Target: head decoration protein from Pseudoalteromonas (possibly one domain of it), sequence: MEQLIHEQLTAGDRPLTQNTGTFETSQTLPKLTPLGRVTATGNLKKWEPAANDGTQFAKFLTVGTVDTATGAKAAPYYDGGHFNTDLINWPAGATDAQKLGAFDGTPIAIGKVLE
Starting antibody, heavy and light variable domains, each chain numbered sequentially: VH: QVQLVQSGAEVKKPGSSVKVSCKASGYTITSYETHWVRQAPGQGLEWIGYIDLPVGLTEYNQNFKDKATITADESTNTAYMELSSLRSEDTAFYFCAREYYRLDYWGQGTTVTVSS VL: DIQLTQSPSSLSASVGDRVTMSCKSSQSLVDADNIKKQIAWYQQKPGKAPKLLIYWGSKLQSGVPSRFSGSGSGTDFTLTISSLQPEDIATYYCHQSIFYDTFGGGTKLEIK

Structure prediction before any mutation:
């Protein structure tokens, strides 16, 4: 039943898990945005494949909108689950290969809901 | 069949509150966001907010943060929006909608009329 | 906050005409992940709930006639009806969901 599969937030049955972390200042992130962790601080930033501060590795996804324009703050993030890649707000320059492998080795898996 | 059925029209006095229901069938509300949208008579669409049940997250349009409270009941597969401190400016049609890729299914709308 | 400006506010055309209407975002969101992917178009007939026509800027929702199409990039987006039909009388809204949700002010389409 292709329609039932398309009606889910997740692409599979892996349970959603979440945590709370500090997001670095100066970010405006939509929901379901890939995140990396800054090695030096442990804080969360948008995944940047070309970075070298630890955030080049996608680890998490935002749960809701995160706005740290006025300062760092704590917010929820997903650290596990099986997500529909079409719902993820990938950075504009991410290639299909980068998306496919972004969460390898993490408790997050990505895929497409069957049509 | 995916369907959202909203509660009936309400006539309220200024200062009171109203709670509109949105019952989903054909899917579970825990799998999708439920959004609320207002349309004043003869006006455009104005987004109010949404609820995402698995995480208990609600987010609101800034203009509605002190006006609307969005909740849901998983056991009855029903979302709710409560409007408080009603004023005549709150007279409008109120819609619920499911979001998957975008707002793909809408309730039929509920008229809320605020008059003295 | 992202504002969407639709133009024209009203439009009159004949059956069979090609009709276009515009939606402009207050910000280019190339840095905020693909605003084209976040743009949707809705049709609303009087007394009815809106109906999703186009999502992700250009993808046609199931059951929507192929005469409807969406296009655009950056801050400028267009809904096109290739051959206007009598049942297309409605108000059309664009919508973004990058930062919260906003709707454009609408374009009211009438038949001459």
């Amino acid at each position: 039943m292709e329609q039932l599969i398309h009606e889910q937030l997740t692409a599979g049955d892996r349970p959603l898990t979440q945590n709370t972390g500090t997001f670095e200042t100066s970010q405006t992130l939509p929901k379901l945005t890939p995140l990396g962790r800054v090695t030096a601080t442990g804080n969360l930033k948008k995944w940047e494949p070309a970075a070298n501060d630890g955030t080049q590795f996608a680890k998490f996804l935002t749960v809701g909108t995160v706005d740290t324009a006025t300062g760092a703050k704590a917010a929820p993030y997903y650290d596990g689950g099986h997500f529909n890649t079409d719902l993820i707000n990938w950075p504009a320059g991410a290639t299909d290969a980068q998306k496919l492998g972004a969460f390898d080795g993490t408790p997050i898996a990505i895929g497409k809901v069957l049509e | 069949q995916v369907q959202l059925v909203q509660s009936g029209a309400e006539v309220k006095k200024p200062g009171s509150s109203v709670k509109v229901s949105c019952k989903a069938s054909g899917y579970t509300i825990t799998s999708y966001e439920t959004h609320w949208v207002r349309q004043a008579p003869g006006q455009g669409l104005e987004w109010i907010g949404y609820i995402d049940l698995p995480v208990g997250l609600t987010e609101y349009n800034q203009n509605f943060k002190d006006k609307a409270t969005i909740t849901a009941d998983e056991s009855t597969n029903t979302a709710y929006m409560e409007l408080s401190s009603l004023r005549s400016e709150d007279t409008a049609f109120y819609f619920c909608a499911r979001e998957y890729y975008r707002l793909d299914y809408w309730g039929q709308g509920t008229t809320v009329t605020v008059s003295s | 906050d992202i504002q969407l400006t639709q133009s024209p506010s009203s439009l009159s055309a004949s059956v069979g005409d090609r009709v276009t209407m515009s939606c402009k975002s207050s910000q280019s969101l190339v840095d905020a992940d693909n605003i084209k992917k976040q743009i949707a178009w809705y049709q609303q007939k009087p007394g009815k709930a809106p109906k999703l026509l186009i999502y992700w800027g250009s993808k046609l929702q199931s059951g929507v006639p192929s005469r409807f199409s969406g296009s655009g990039s950056g801050t400028d987006f267009t809904l096109t009806i290739s051959s206007l039909q009598p049942e297309d009388i409605a108000t059309y809204y664009c919508h973004q969901s990058i930062f919260y949700d906003t709707f454009g002010g609408g374009t009211k389409l009438e038949i001459k």
Every structure here is computed, and so is every verdict on whether a swap strengthens, weakens or preserves binding; nothing was measured.

Round 1 makes two heavy-chain swaps in the starting design, Y32F + Y100N. Tyr32, in CDR-H1, packs against the target's Gln8. Tyr100, in CDR-H3, packs against Gln8 and Leu87 and hydrogen-bonds to Asn84. What happens to the interface when one tyrosine loses its hydroxyl and the other becomes a small amide?

Prediction: computed binding stays about level, so the starting design remains the running best. Phe32 still packs on Gln8, while Asn100 only grazes it, and the binder settles into a shifted pose. Keeping an aromatic ring at 32 probably preserves that contact; the contacts don't explain why the losses at 100 cost so little.

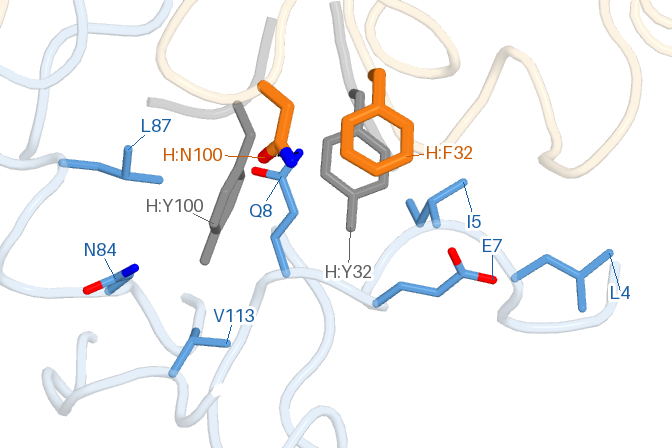
Heavy-chain Y100N + Y32F, with old side chains in gray, new ones in orange and target residues, including Gln8, Asn84 and Leu87, in blue. Throughout, dashed lines are the polar contacts of just the one model drawn; the discussion ignores those that don't recur across predictions.

Round 2 tests heavy-chain L57F. Leu57 sits in CDR-H2 and packs on the target's Val63. How does the design respond when this branched aliphatic side chain becomes an aromatic ring?

Prediction: the modelled interface improves, and Phe57 is carried forward in the new running best. The ring packs on both Val63 and Gly64, though the pose shifts and heavy-chain Tyr100 loses its packing on Leu87. A likely reason is that the larger, flat side chain covers more of this nonpolar patch.

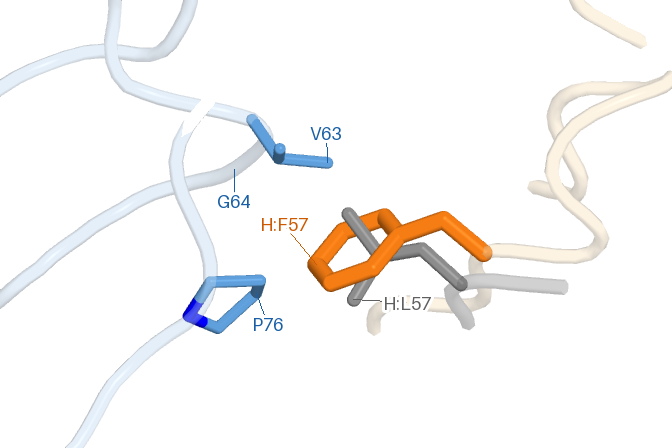
Heavy-chain L57F, with target residues Val63, Gly64 and Pro76.

Round 3 turns to the light chain with K37N + Q61E. Lys37, in CDR-L1, uses its side chain to hydrogen-bond to the backbone of the target's Asp86 and also packs on Asn89. Gln61, in CDR-L2, has no lasting contact with the target. What does the pair do to binding?

Prediction: the swaps are computed to be strongly unfavorable, and the running best is unchanged. The model can't place the variant reliably, so its new contacts can't be read. Asparagine is shorter and uncharged, so losing the lysine's reach may matter, but the two swaps are not separated.

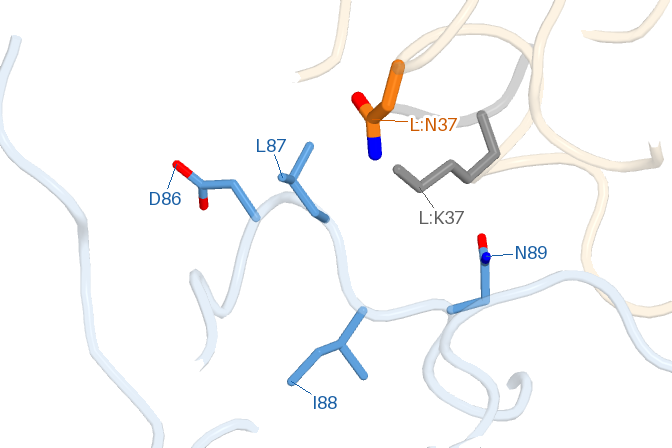
Light-chain K37N, with target residues Asp86, Leu87, Ile88 and Asn89.

Round 4 combines light-chain D33Y + Y100V. Asp33, in CDR-L1, forms a salt bridge with the target's Lys99, and Tyr100, in CDR-L3, packs on Thr65. Can a neutral ring replace the acid while a small aliphatic group replaces the tyrosine?

Prediction: a large drop in affinity is expected, and the running best stands. Again the variant has no dependable placement. Tyrosine cannot supply the negative charge that pairs with Lys99, which is a plausible part of the problem, but the share owed to Y100V is unknown.

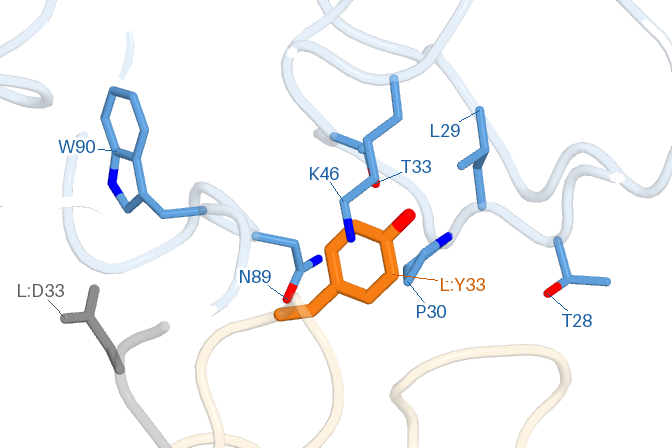
Light-chain D33Y laid onto the earlier design's pose, with target residues including Pro30, Lys46, Asn89 and Trp90.

Round 5 pairs heavy-chain F57E with light-chain A32L. Phe57 packs on the target's Val63 and Gly64; Ala32, in CDR-L1, packs on Pro91 and Ala92. What follows from putting a charge at the first position and a bulkier aliphatic group at the second?

Prediction: computed binding goes down, and both original residues stay. Glu57 keeps Val63 but loses Gly64, while Leu32 makes no lasting contact. An acid is probably a poor match for the nonpolar patch around Val63, though the blame can't be divided between the swaps.

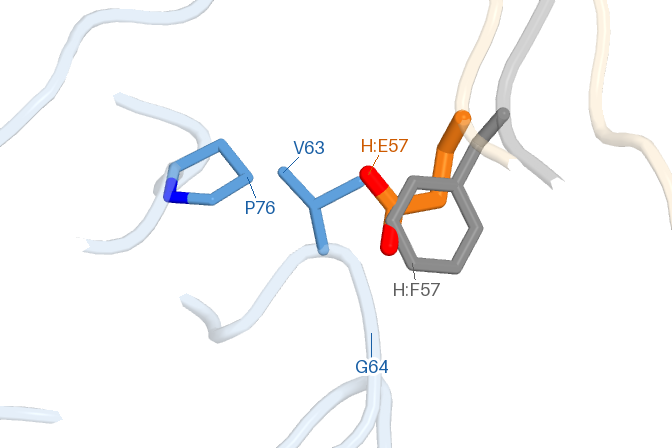
Heavy-chain F57E, with target residues Val63, Gly64 and Pro76.

Round 6 tries heavy-chain Y32H + D52L. In the running best, Tyr32 makes only slight contact with the target's Gln8, and Asp52, in CDR-H2, only slight contact with Tyr78. Does changing both side chains alter the outlook?

Prediction: affinity is expected to hold roughly steady, which is not enough to displace the running best. His32 now brushes His6 and Glu7, and Leu52 still brushes Tyr78. With such light contacts before and after, there was probably little to gain or lose.

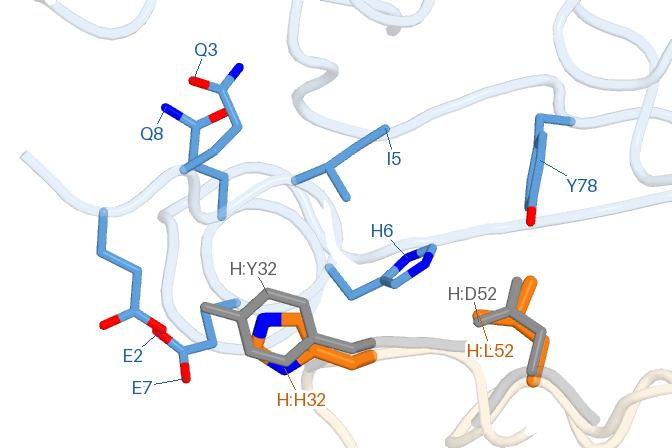
Heavy-chain Y32H + D52L, with target residues including His6, Glu7, Gln8 and Tyr78.

Round 7 returns to CDR-H2 with heavy-chain F57M. Phe57 still packs on the target's Val63 and Gly64. Is a flexible, nonpolar side chain an adequate substitute for the ring?

Prediction: the modelled interface deteriorates badly, and Phe57 is kept. No reliable placement emerges for the methionine variant. Loss of aromaticity is the obvious suspect, yet leucine was workable here in the starting design, so the contacts don't explain the size of the fall.

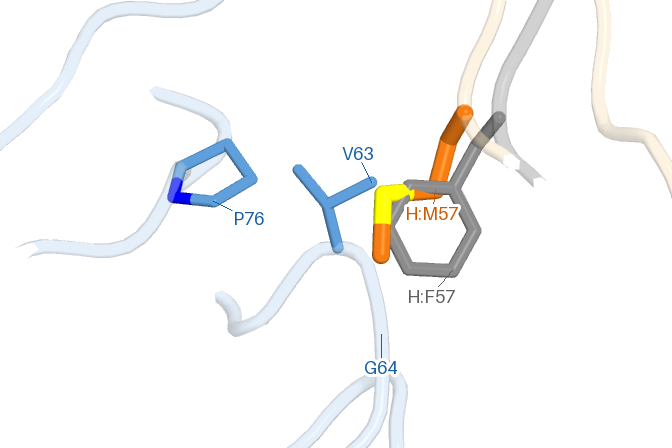
Heavy-chain F57M, with target residues Val63, Gly64 and Pro76.

Round 8 joins heavy-chain Y101N with light-chain I98T. Tyr101, in CDR-H3, hydrogen-bonds to the target's Asp86 and packs on Asp86 and Leu87. Ile98, in CDR-L3, packs on Pro30. What becomes of the interface with two smaller, more polar side chains?

Prediction: the pair is computed to be highly unfavorable, and neither swap is adopted. The variant's position cannot be modelled with confidence. Both swaps remove nonpolar surface that faced the target, a reasonable explanation, but this round cannot say which matters more.

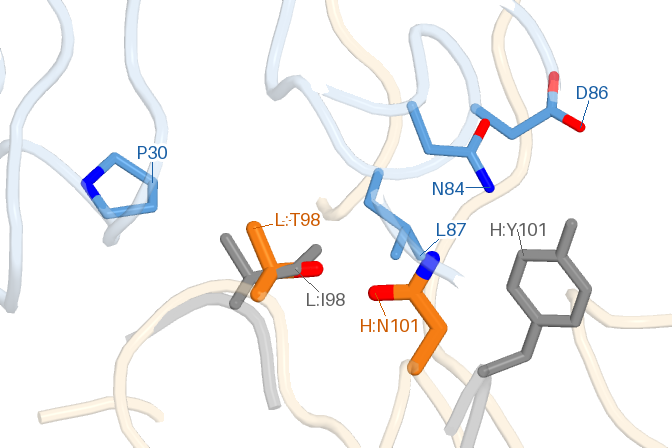
Heavy-chain Y101N and light-chain I98T laid onto the earlier design's pose, with target residues Pro30, Asn84, Asp86 and Leu87.

Round 9 makes two heavy-chain swaps, S31K + D52I. Ser31, in CDR-H1, lightly touches the target's Glu7 and Gln8; Asp52 lightly touches Tyr78. How does the design fare with a positive charge at 31 and a nonpolar side chain in place of the acid at 52?

Prediction: the pair is expected to enhance affinity, so Lys31 and Ile52 join Phe57 in the running best. The new heavy-chain Lys31 forms a salt bridge with the target's Asp13, and Ile52 lightly touches Leu16, Val63 and Tyr78. Elsewhere, heavy-chain Glu33 gains packing on the target's Lys31, Val55 on Gln18 and Tyr100 on Leu87, while light-chain Ile98 loses Pro30. Opposite charges at 31 and a better nonpolar match at 52 may both help; their shares are unresolved.

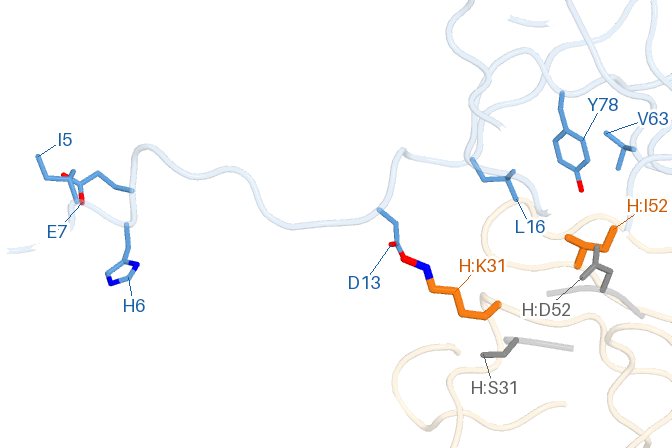
Heavy-chain S31K + D52I, with target residues including Asp13, Leu16, Val63 and Tyr78.

Round 10 tests heavy-chain E99Y. Glu99, in CDR-H3, forms a salt bridge with the target's Lys31. What if an uncharged aromatic side chain takes its place?

Prediction: computed binding goes down, and Glu99 stays. Tyr99 barely reaches Lys31, and heavy-chain Glu33 also loses its packing on that lysine. The likely cause is the missing negative charge opposite a positively charged residue.

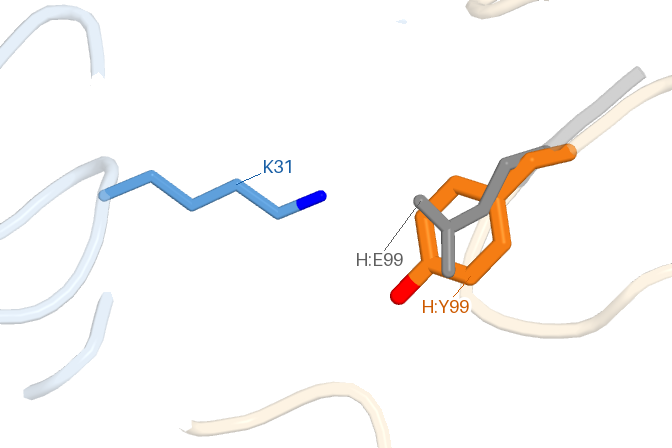
Heavy-chain E99Y, with target residue Lys31.

Round 11 examines heavy-chain Y100N on its own in the current running best. Tyr100 hydrogen-bonds to the target's Asn84 and packs on Leu87. What does the small amide do without a partner swap?

Prediction: the modelled interface deteriorates, and Tyr100 is retained. Asn100 hydrogen-bonds to the backbone of Glu7 and Gln8 and packs on Glu7, Gln8, Leu9 and Leu87. The pose shifts: heavy-chain Lys31, Tyr32 and Arg102 gain contacts, but Pro54 loses Leu16 and Tyr101 loses Asp86. Those losses may outweigh the new polar contacts.

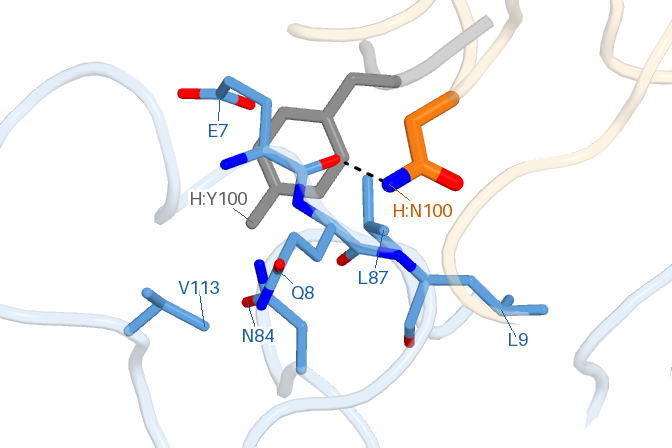
Heavy-chain Y100N, with target residues including Glu7, Gln8, Asn84 and Leu87.

Round 12 moves one residue along with heavy-chain Y101H. Tyr101 hydrogen-bonds to the target's Asp86 and packs on Asp86 and Leu87. Will a smaller aromatic ring serve as well?

Prediction: the swap is computed to be unfavorable, leaving the running best as it was. His101 keeps no lasting contact with the target, and neighboring Tyr100 loses its hydrogen bond to Asn84. Histidine's smaller size probably leaves it unable to replace the tyrosine's contacts.

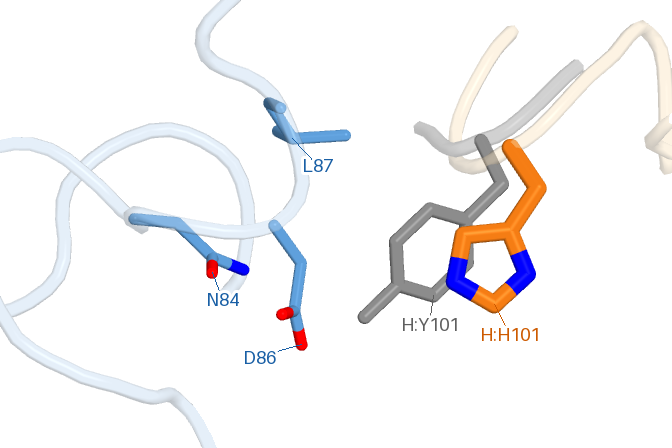
Heavy-chain Y101H, with target residues Asn84, Asp86 and Leu87.

Round 13 combines heavy-chain Y100N with light-chain D33G. Tyr100 contacts the target's Asn84 and Leu87 as before. Asp33 packs on Ala92 and hydrogen-bonds to the backbone of Gly93. What is the effect of the amide swap when the aspartate also loses its side chain?

Prediction: affinity is expected to fall sharply, and neither swap is kept. Asn100 hydrogen-bonds to the backbone of Gln8 and packs on it, but Gly33 scarcely meets Trp90. In the shifted pose, heavy-chain Tyr101 loses Asp86. Y100N alone did less damage in this same background, so D33G probably adds harm, plausibly because glycine has no side chain to make contacts.

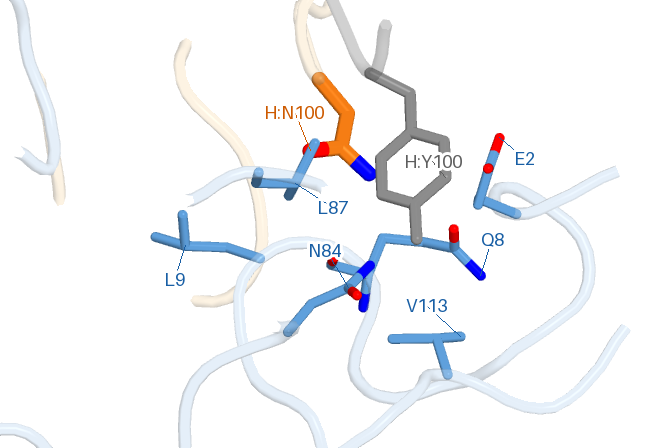
Heavy-chain Y100N, with target residues including Gln8, Leu9, Asn84 and Leu87.

Round 14 tests light-chain I98Y. Ile98 makes only passing contact with the target's Pro30. How does a larger aromatic side chain behave here?

Prediction: the modelled interface improves, and Tyr98 enters the running best. It packs on Pro30 and Asn89, although light-chain Asp33 gives up its hydrogen bond to the backbone of Gly93. The broader ring probably suits the proline surface better than isoleucine does.

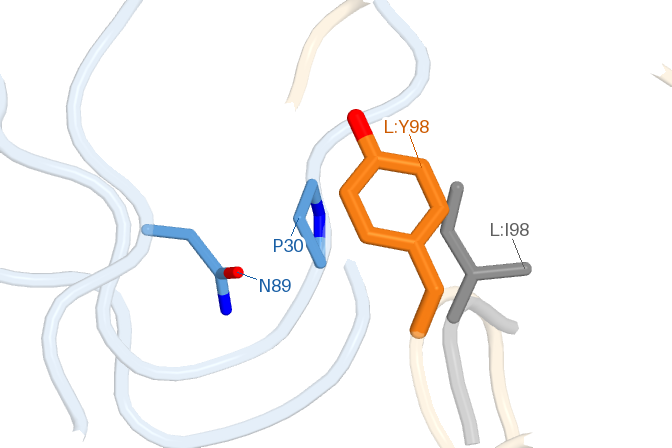
Light-chain I98Y, with target residues Pro30 and Asn89.

Round 15 places heavy-chain Y100N + light-chain D33G in the updated running best. Tyr100 still hydrogen-bonds to the target's Asn84 and packs on Leu87, while Asp33 now forms a salt bridge with Lys99. Does the new background change the verdict on this pair?

Prediction: computed binding again goes down by a large margin, and both old residues remain. Asn100 hydrogen-bonds to the backbone of Glu7 and packs on Glu7, Gln8 and Leu87; Gly33 only skims Ala92. Heavy-chain Arg102 gains a salt bridge with Glu7, but this does not rescue the design. Losing the negative charge near Lys99 is a likely contributor.

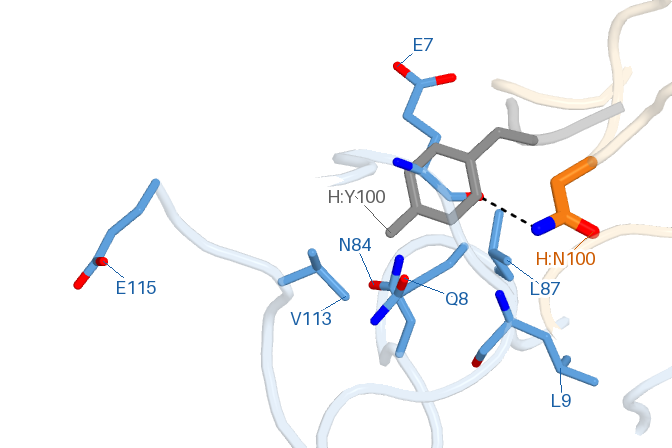
Heavy-chain Y100N, with target residues including Glu7, Gln8, Asn84 and Leu87.

Round 16 pairs heavy-chain R102H with light-chain I35N. Neither Arg102, in CDR-H3, nor Ile35, in CDR-L1, has a lasting contact with the target. Can swaps at such positions still matter?

Prediction: the pair is expected to reduce affinity, and the running best holds. Neither new residue touches the target lastingly. The pose shifts, and light-chain Lys36 gains hydrogen bonds to the backbone of Asp86 and Ile88, so the contacts don't explain the decline.

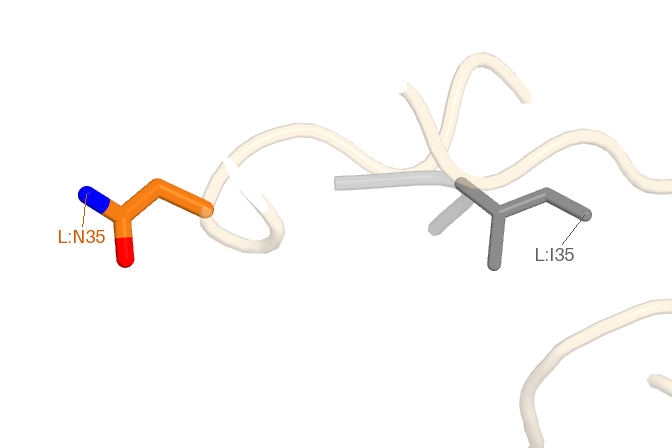
Light-chain I35N, with the old binder laid onto the new pose and no target residue close enough to be drawn.

The overall best is therefore the design from round 14, carrying heavy-chain S31K + D52I + L57F and light-chain I98Y. It is predicted to bind far better than the start, with moderate confidence in its modelled interface.
Final design: VH: QVQLVQSGAEVKKPGSSVKVSCKASGYTITKYETHWVRQAPGQGLEWIGYIILPVGFTEYNQNFKDKATITADESTNTAYMELSSLRSEDTAFYFCAREYYRLDYWGQGTTVTVSS VL: DIQLTQSPSSLSASVGDRVTMSCKSSQSLVDADNIKKQIAWYQQKPGKAPKLLIYWGSKLQSGVPSRFSGSGSGTDFTLTISSLQPEDIATYYCHQSYFYDTFGGGTKLEIK

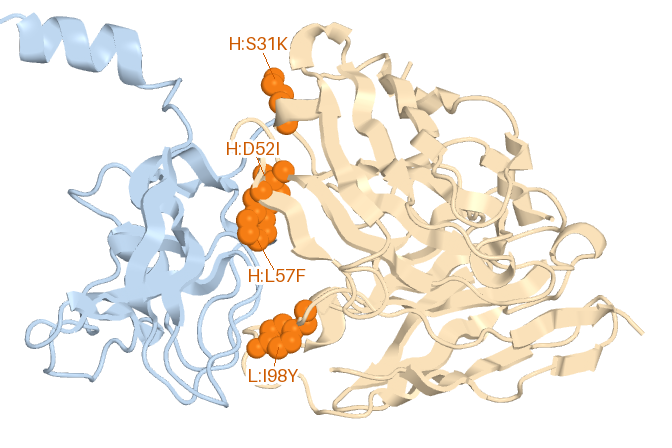
The whole final complex, with the target pale blue, the binder pale orange and the side chains that differ from the start shown as orange spheres.

What do the predictions favor against this target? In CDR-H2, they favor phenylalanine at heavy-chain 57, against Val63, Gly64 and Pro76. Leucine ranks lower and methionine much lower; glutamate also did worse, but only alongside another swap. In CDR-H3, they favor an acid at 99 to pair with the target's Lys31, and tyrosines at 100 and 101 near Asn84 and Leu87. Asparagine at 100 made little difference in the first background but hurt later ones.

On the light chain, a broad aromatic at 98 suits Pro30 and Asn89. An acid at 33 fits beside Lys99, and a lysine at 37 looks worth keeping, though both were tested only in pairs. The gain from heavy-chain S31K + D52I also belongs to the pair, and the Lys31 salt bridge to Asp13 is not among the final model's main contacts. Heavy-chain 32 appears tolerant, again from paired swaps only.

The predictions advise against removing the acids that face target lysines, shrinking the CDR-H3 tyrosines, or assuming that a residue without target contacts can be changed freely.